# A nanobody against general stress protein 26

The target was a putative stress protein, general stress protein 26, from Cyclobacteriaceae.

Target sequence, possibly a single domain: MLFHEQESLSEIFHSVRHELHRGALDHKHPFRYIALATQTEEDLDLRYVVLREVDDDLNFYIFSDSRTRKVFHANTNPKVAVLLYHPNKKIQIRVKGQATVHQRDDLSTKMWTRVQGDGKKAYNPRVAPGSRIAHPEEAHQWPETMDDENFTVIKISPNHIDALQLNAQEHLRVEFSKNNDDWEMNWIAP

Starting nanobody, numbered sequentially along the chain: QVQLQESGGGLEQPGGSLRLSCATSGVLDNFQRIGWYRQAPGKQRELVATFVGKSMAVYADFVEGRFTISRDNAKNTVYLQMNGLRPEDTAVYYCHARDLLDLPLPQDQYWGQGTQVTVSS

Computed backbone of the complex, before any changes:
């Protein structure tokens, strides 16, 4: 289990933050792949993304191609949700927050240095991701020289975290809500 | 150009203790992360413990409370106190740092040369 009922809310929040950082630091951690929900007034979409970084303020960083639906959604409506699950610790974490899109700025340029070798292919397909094609091989085309033109960083700034600890018949649930720069912490019914 | 220098490795018995040091030429508060990774023979390098920002220490699950990371900002040094050593802790231990995300530097991370820890009966 990640946390127990005898712990204070502050100790539990520390454990939740610790586990979130593990997801970015350890490529084998179950939080390495996270579910990201994005929206507009007319569309709702959900997909797995790779958790590339978590900073000291708990902002999440993911990489994307600028031509994807998730980038269009984030530019249109910044409200997003993230779902994380740890199968061994039996904990579900739900995060709500605001997304910002970073392209050809200081952050995206720095993060592009982390994309090495064949990893650059993910952001350089000649055919935009999600485009209809007649045959699969039509999407397997890359330029000789790869660059960051379509490389995008989505930064997610959390404002609400809901952690459900499964424990046989005595589940525990906590919420953390950001007010200004402070986190309010509460037990909630599972 | 940031340089990281590990020391404190050596041979120890199971259940013993070692303290590793990482002296840096940089200011500790300018790192997004600074801490320790290890690589056992034939295995991939893995996280042991790291600071994230100024306030948080993050540990791998296998540490199980046996290791403690600490820092001395005045000496620009990070430490790993290793207690309850086991044979599976045998590895080269590397200091690792990563710059703040907002810094427009071309190099994002730094590794030390490593210090050997050997635990055998």
């Amino acid at each position: 289990m990640l946390f127990h009922e005898q712990e204070s809310l502050s100790e539990i929040f520390h454990s939740v933050r610790h586990e979130l950082h593990r997801g970015a630091l350890d490529h084998k951690h179950p939080f390495r792949y996270i579910a990201l929900a994005t929206q507009t007034e007319e569309d709702l979409d959900l997909r797995y993304v790779v958790l590339r970084e978590v900073d000291d303020d708990l902002n999440f960083y993911i990489f994307s191609d600028s031509r994807t639906r998730k980038v269009f959604h984030a530019n249109t409506n910044p409200k997003v949700a993230v779902l994380l699950y740890h199968p061994n610790k039996k904990i579900q974490i739900r995060v709500k927050g605001q997304a910002t899109v970073h392209q050809r700025d200081d952050l995206s340029t720095k993060m592009w240095t982390r994309v090495q070798g064949d990893g650059k292919k993910a952001y350089n397909p000649r055919v935009a991701p999600g485009s209809r094609i007649a045959h699969p091989e039509e999407a397997h085309q890359w330029p000789e020289t790869m660059d960051d033109e379509n490389f995008t960083v989505i930064k997610i700034s959390p404002n609400h975290i809901d952690a459900l600890q499964l424990n046989a018949q005595e589940h525990l649930r906590v919420e953390f809500s950001k007010n200004n720069d402070d986190w309010e912490m509460n037990w909630i019914a599972p | 150009q940031v340089q990281l220098q590990e020391s404190g490795g050596g041979l120890e018995q199971p259940g013993g203790s070692l303290r590793l040091s990482c002296a840096t030429s940089g200011v500790l508060d300018n790192f997004q992360r600074i801490g320790w990774y290890r690589q056992a023979p034939g295995k991939q390098r893995e996280l042991v413990a790291t600071f994230v920002g100024k306030s948080m220490a993050v540990y791998a699950d296998f540490v199980e409370g046996r290791f403690t990371i600490s820092r001395d900002n005045a000496k620009n040094t990070v430490y790993l106190q290793m207690n309850g050593l086991r044979p599976e802790d045998t590895a080269v231990y590397y200091c690792h740092a990563r710059d703040l995300l907002d810094l427009p530097l071309p190099q994002d991370q730094y590794w030390g040369q490593g210090t050997q820890v050997t635990v055998s009966s």

All structures and outcomes here came from a prediction model, not from measurement, and real binding may differ.

## CDR2 and the target helix around His21

We begin with M56F/L105Y/D108P, which the calculation rated about level with the starting design, our template. In CDR2, Phe56 lay against the target's His14, Arg17, His18 and His21, just as methionine had. In CDR3, Tyr105 made no lasting contact, and Pro108 gave up the aspartate's salt bridge to target Arg114. The combination was tolerated, but the template stayed.

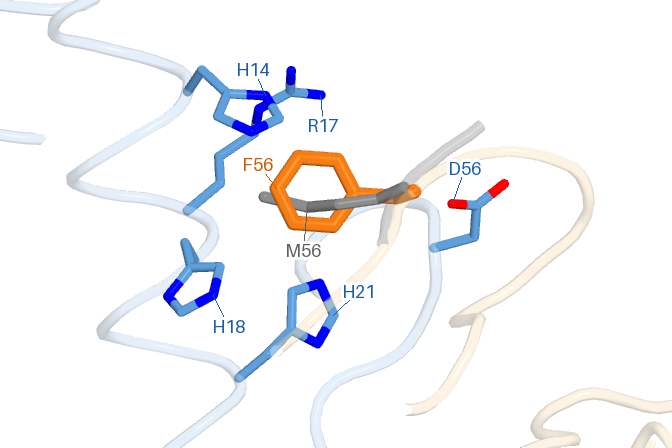
M56F beside target His14, Arg17, His18 and His21, with the old side chain in gray, the new one in orange and the target's residues in blue. Here and below, any dashes link polar atoms that lie close in one sampled model; the text follows the consensus of the predictions, so the two can differ.

Next came a single CDR2 edit, G53E, and the calculation favored it. Glycine had only grazed target Asp56. The glutamate formed a salt bridge with target Arg17, a hydrogen bond with target His21 and a backbone hydrogen bond with that same Asp56. A position with no side chain now offered a negative charge to a basic patch, which probably explains the gain. This variant became the template.

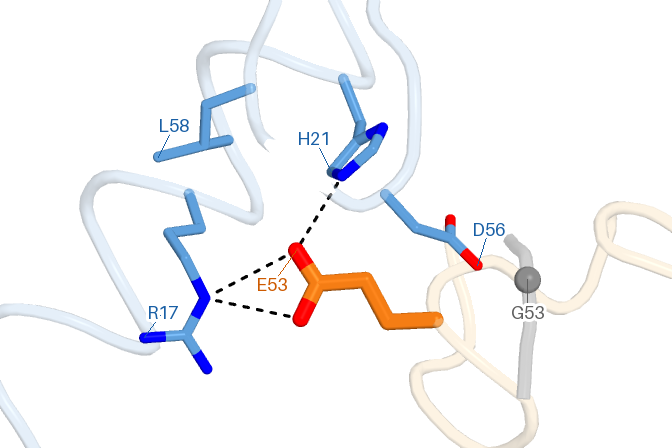
G53E with target Arg17, His21, Asp56 and Leu58.

M56L/A57T/V58L, by contrast, was strongly disfavored, and the model could no longer place the nanobody reliably. In the template, these CDR2 residues followed the target helix: Met56 covered His14, Arg17 and His18, the backbone of Ala57 bonded to His18, and Val58 met Arg22 and Leu25. Differently branched side chains may have spoiled that close fit, though we cannot say which edit mattered.

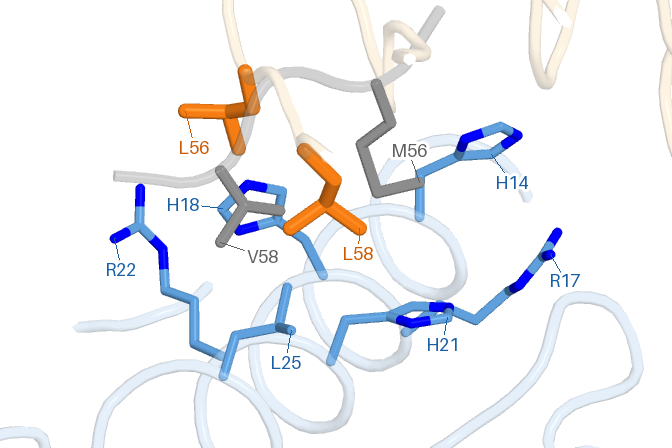
V58L and M56L along target His14, Arg17, His18, His21, Arg22 and Leu25.

What about just one extra carbon in CDR2, with V52I? The calculation disfavored it. Isoleucine rested on target His21 as valine had, but the contacts around it shifted. Binder Val58 gained target His18, while binder Met56 lost target Arg17 and framework Asp61 lost a backbone hydrogen bond to target Asp26. My reading is that position 52 had little room to spare.

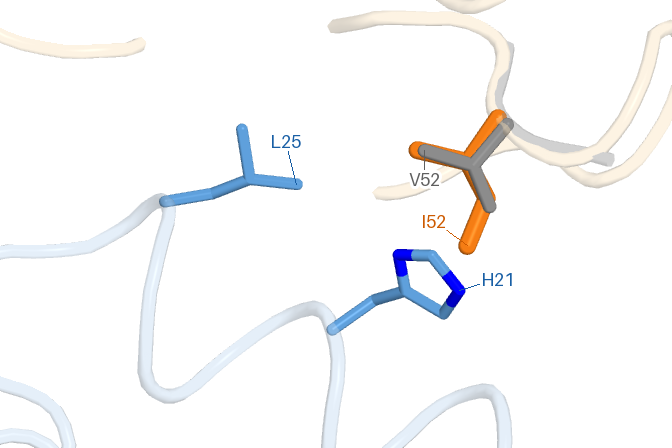
V52I next to target His21 and Leu25.

The variant Q32K/V52Y/D108Q was heavily disfavored, leaving no trustworthy complex to inspect. It replaced a CDR1 glutamine that touched target Asp56, put a large ring where valine had met target His21, and removed the charge that paired with target Arg114. Crowding at position 52 would agree with the isoleucine result, but the other edits could have contributed.

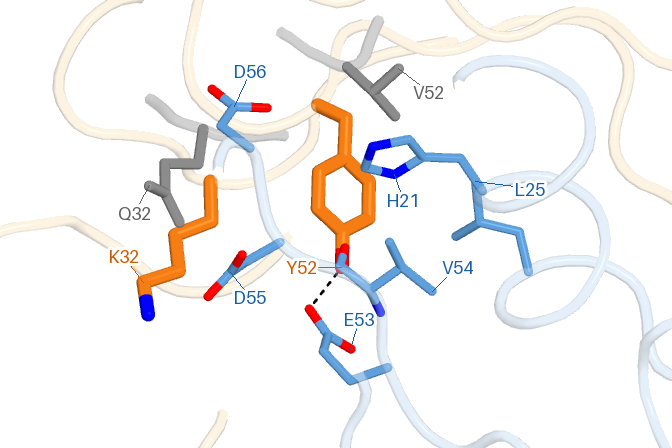
V52Y and Q32K with target His21, Leu25 and Glu53 through Asp56.

With M56G alone, the calculation again came out strongly against the variant, and the binding arrangement became uncertain. Methionine had spread across the target's His14, Arg17 and His18. Glycine could cover none of that surface and may also have loosened the loop. Since phenylalanine had been tolerated, I infer that this position needed a substantial nonpolar side chain, although the leucine variant cautioned that this alone guaranteed nothing.

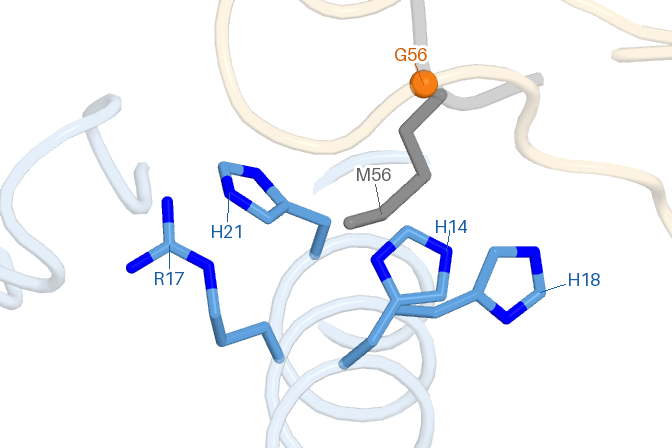
M56G facing target His14, Arg17, His18 and His21.

## The surface around target Leu25 and Glu53

Q32M/V58H/L100H touched all three loops and was favored by the calculation. Binder His58 kept valine's contacts with target Arg22 and Leu25 and added hydrogen bonds to target His18 and Asp26. A ring that can both pack and hydrogen-bond plausibly suited this partly polar surface. Binder Met32 settled against target Glu53 and Asp55, where glutamine had touched Asp56, and binder His100 reached that Asp56, where leucine had only brushed target Lys110. Some hydrogen bonds elsewhere were lost. We cannot divide the credit among the edits, and all three entered the template.

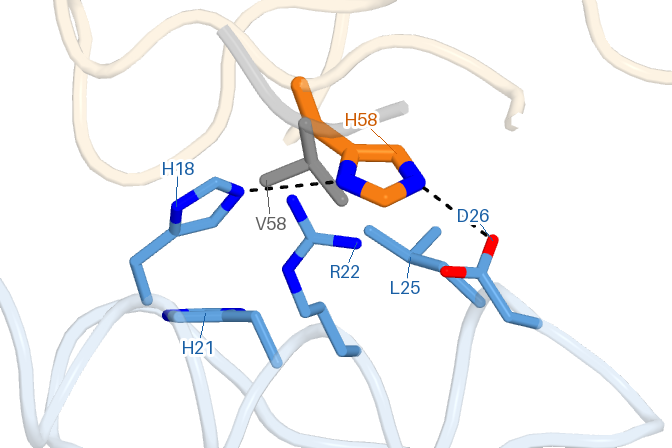
V58H among target His18, His21, Arg22, Leu25 and Asp26.

R98K, in CDR3, made no real difference to the calculation. Arginine had sat near a like charge, target Arg114. Lysine found a salt bridge with target Glu53 but remained close to Arg114, and binder Thr50 lost touch with target Leu25. Those changes may have canceled out, and the template kept its arginine.

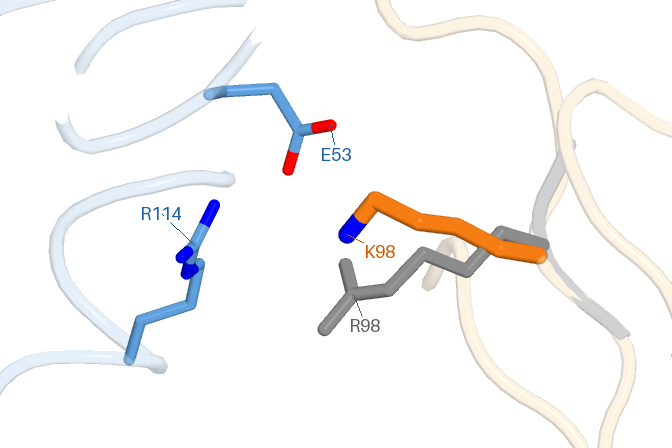
R98K with target Glu53 and Arg114.

Then came T50K/L103I/Q107Y, which was sharply disfavored and could not be docked with any certainty. Thr50 in CDR2 had rested against target Leu25, while in CDR3 Leu103 had made a backbone hydrogen bond to target Lys110 and Gln107 had skimmed it. A long, charged lysine beside a hydrophobic leucine is a reasonable suspect, but it was never tried alone.

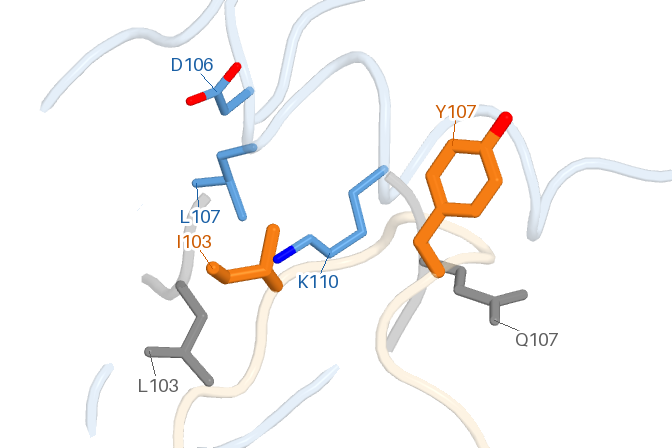
Q107Y and L103I near target Asp106, Leu107 and Lys110, with the variant laid onto the earlier design's pose.

The calculation strongly disfavored R33Y/A57Y/R98L, for which no dependable complex emerged. Arg33 in CDR1 had done double duty, lying against target Leu25 and forming a salt bridge with target Glu53. Tyrosine could not supply that charge. The variant also put a bulky ring at binder position 57, which had scarcely reached target His18. Any relief from removing the binder's Arg98 from beside target Arg114 was evidently not enough.

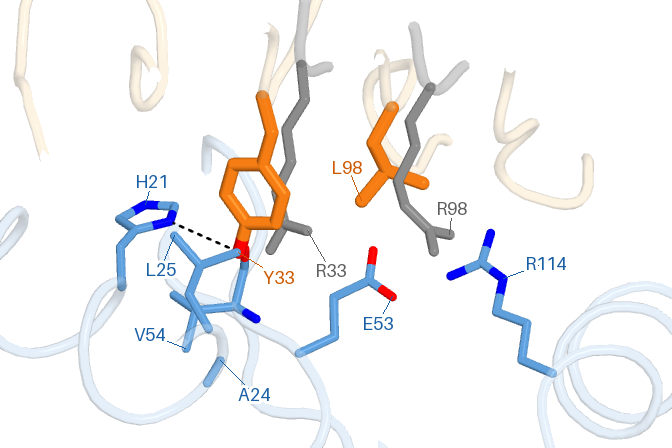
R33Y and R98L with target His21, Ala24, Leu25, Glu53, Val54 and Arg114.

M32S/R33N/A57I was also disfavored by a wide margin, with the nanobody's position unresolved. Serine and asparagine shortened the CDR1 side chains that had reached target Leu25, Glu53 and Asp55. Notice that this variant and the previous one both removed binder Arg33. That suggests its length and charge mattered, but both also enlarged binder Ala57, so the case remained open.

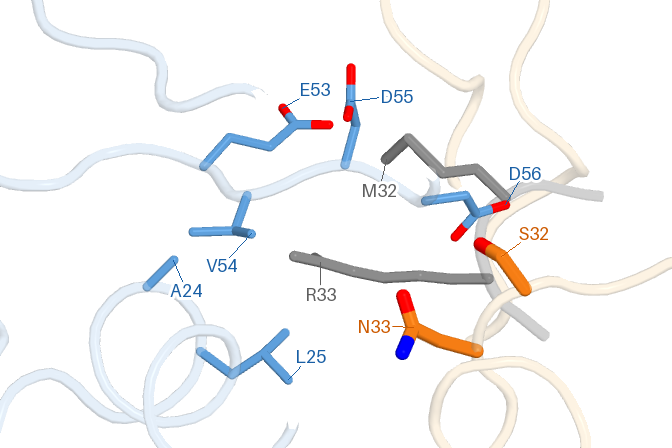
R33N and M32S with target Ala24, Leu25 and Glu53 through Asp56.

For E53D/A57G/L101T, the calculation was strongly unfavorable and gave no credible placement. Aspartate kept the charge of binder Glu53 but may have been too short to reach target Arg17 and His21. Glycine probably made CDR2 more flexible, and threonine put a small polar group where binder Leu101 had nestled against target Tyr61 and Met111. Any of these could have been costly.

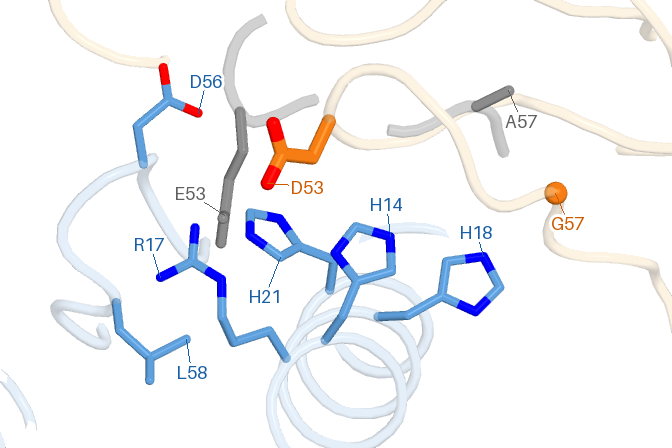
E53D and A57G with target His14, Arg17, His18, His21, Asp56 and Leu58.

## CDR3 and the target helix around Lys110

L103V was neither favored nor disfavored, so the template stood. Valine made the same backbone hydrogen bond to target Lys110 as leucine. Because the contact ran through the main chain, trimming the side chain probably cost little.

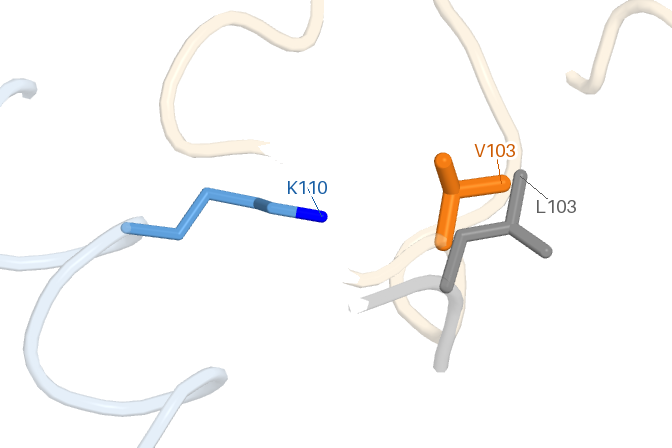
L103V beside target Lys110.

The calculation disfavored L101Y. Tyrosine kept leucine's contacts with target Tyr61 and Met111, extended to Leu107, and hydrogen-bonded to the target's Glu53 and Arg114. But its backbone bond to target Lys110 disappeared, with binder Leu105 making one instead, and binder Asp108 lost its salt bridge to Arg114. The larger polar ring may have disturbed the loop's fit. More contacts did not make a better prediction.

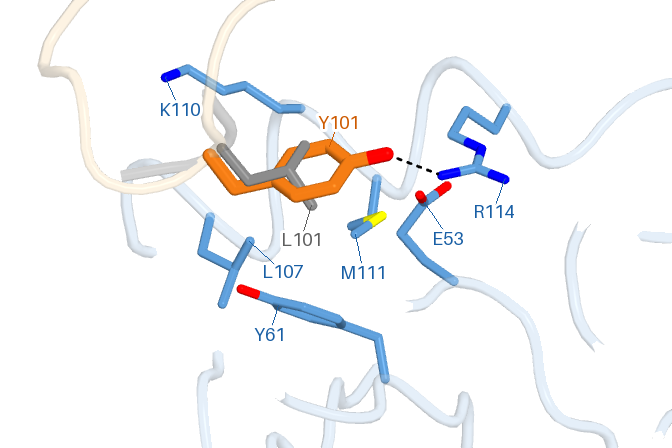
L101Y among target Glu53, Tyr61, Leu107, Lys110, Met111 and Arg114.

R98K/L101P/D108S was disfavored as well. Binder Lys98 again paired with target Glu53, and Pro101 preserved leucine's contacts with target Tyr61, Met111 and Lys110. Ser108 still touched Lys110 but could not form the salt bridge to target Arg114. Since R98K alone had been neutral, suspicion fell on the proline or the serine. Yet the first variant had lost this same bridge without an overall penalty, so the contacts did not settle the matter.

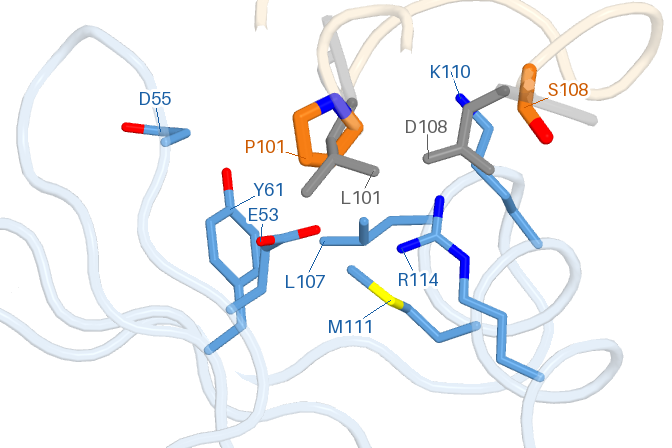
L101P and D108S with target Glu53, Asp55, Tyr61, Leu107, Lys110, Met111 and Arg114.

N30G/A57E/L105P was favored by the calculation and became the template. Binder position 30 stayed clear of the target, and Glu57, like alanine, only grazed target His18. Pro105, however, lay against target Asp106 and Thr109, where leucine had merely brushed Lys110. The backbone bond to Lys110 passed from binder Leu101 to His100. Proline may have stiffened CDR3 in a useful shape, though the other edits could have helped indirectly.

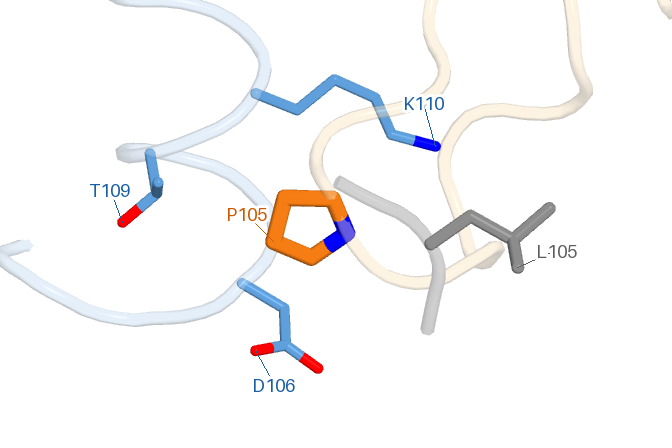
L105P with target Asp106, Thr109 and Lys110.

## What the target asked of a binder

The best design overall carried N30G/Q32M/G53E/A57E/V58H/L100H/L105P. The calculation favored it far above the starting nanobody and modeled its interface with confidence.

Its sequence was: QVQLQESGGGLEQPGGSLRLSCATSGVLDGFMRIGWYRQAPGKQRELVATFVEKSMEHYADFVEGRFTISRDNAKNTVYLQMNGLRPEDTAVYYCHARDHLDLPPPQDQYWGQGTQVTVSS

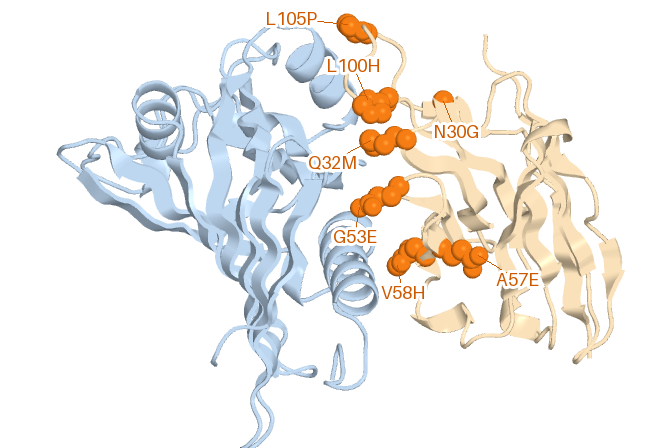
The whole final complex, with the target in pale blue, the binder in pale orange and the side chains that differ from the start as orange spheres.

So what did the predictions favor? The clearest evidence came from the binder's CDR2: a glutamate at 53 to reach target Arg17 and His21, a compact valine at 52, and a substantial nonpolar side chain such as methionine at 56 to cover the helix. At binder position 101, leucine was preferred to tyrosine against target Tyr61 and Met111.

Other preferences rested on combined edits. In the binder, these were histidine at 58 for hydrogen bonds to target His18 and Asp26, methionine at 32 and arginine at 33 facing target Glu53, and proline at 105 against target Asp106 and Thr109. The best design also kept Asp108 paired with target Arg114 and held target Lys110 through backbone bonds from CDR3, where position 103 accepted either leucine or valine.

The predictions argued against enlarging binder position 52, stripping the side chain from 56, or placing a large polar ring at 101. More tentatively, they warned against removing the binder's Arg33, shortening its Glu53, or putting lysine at position 50 beside target Leu25.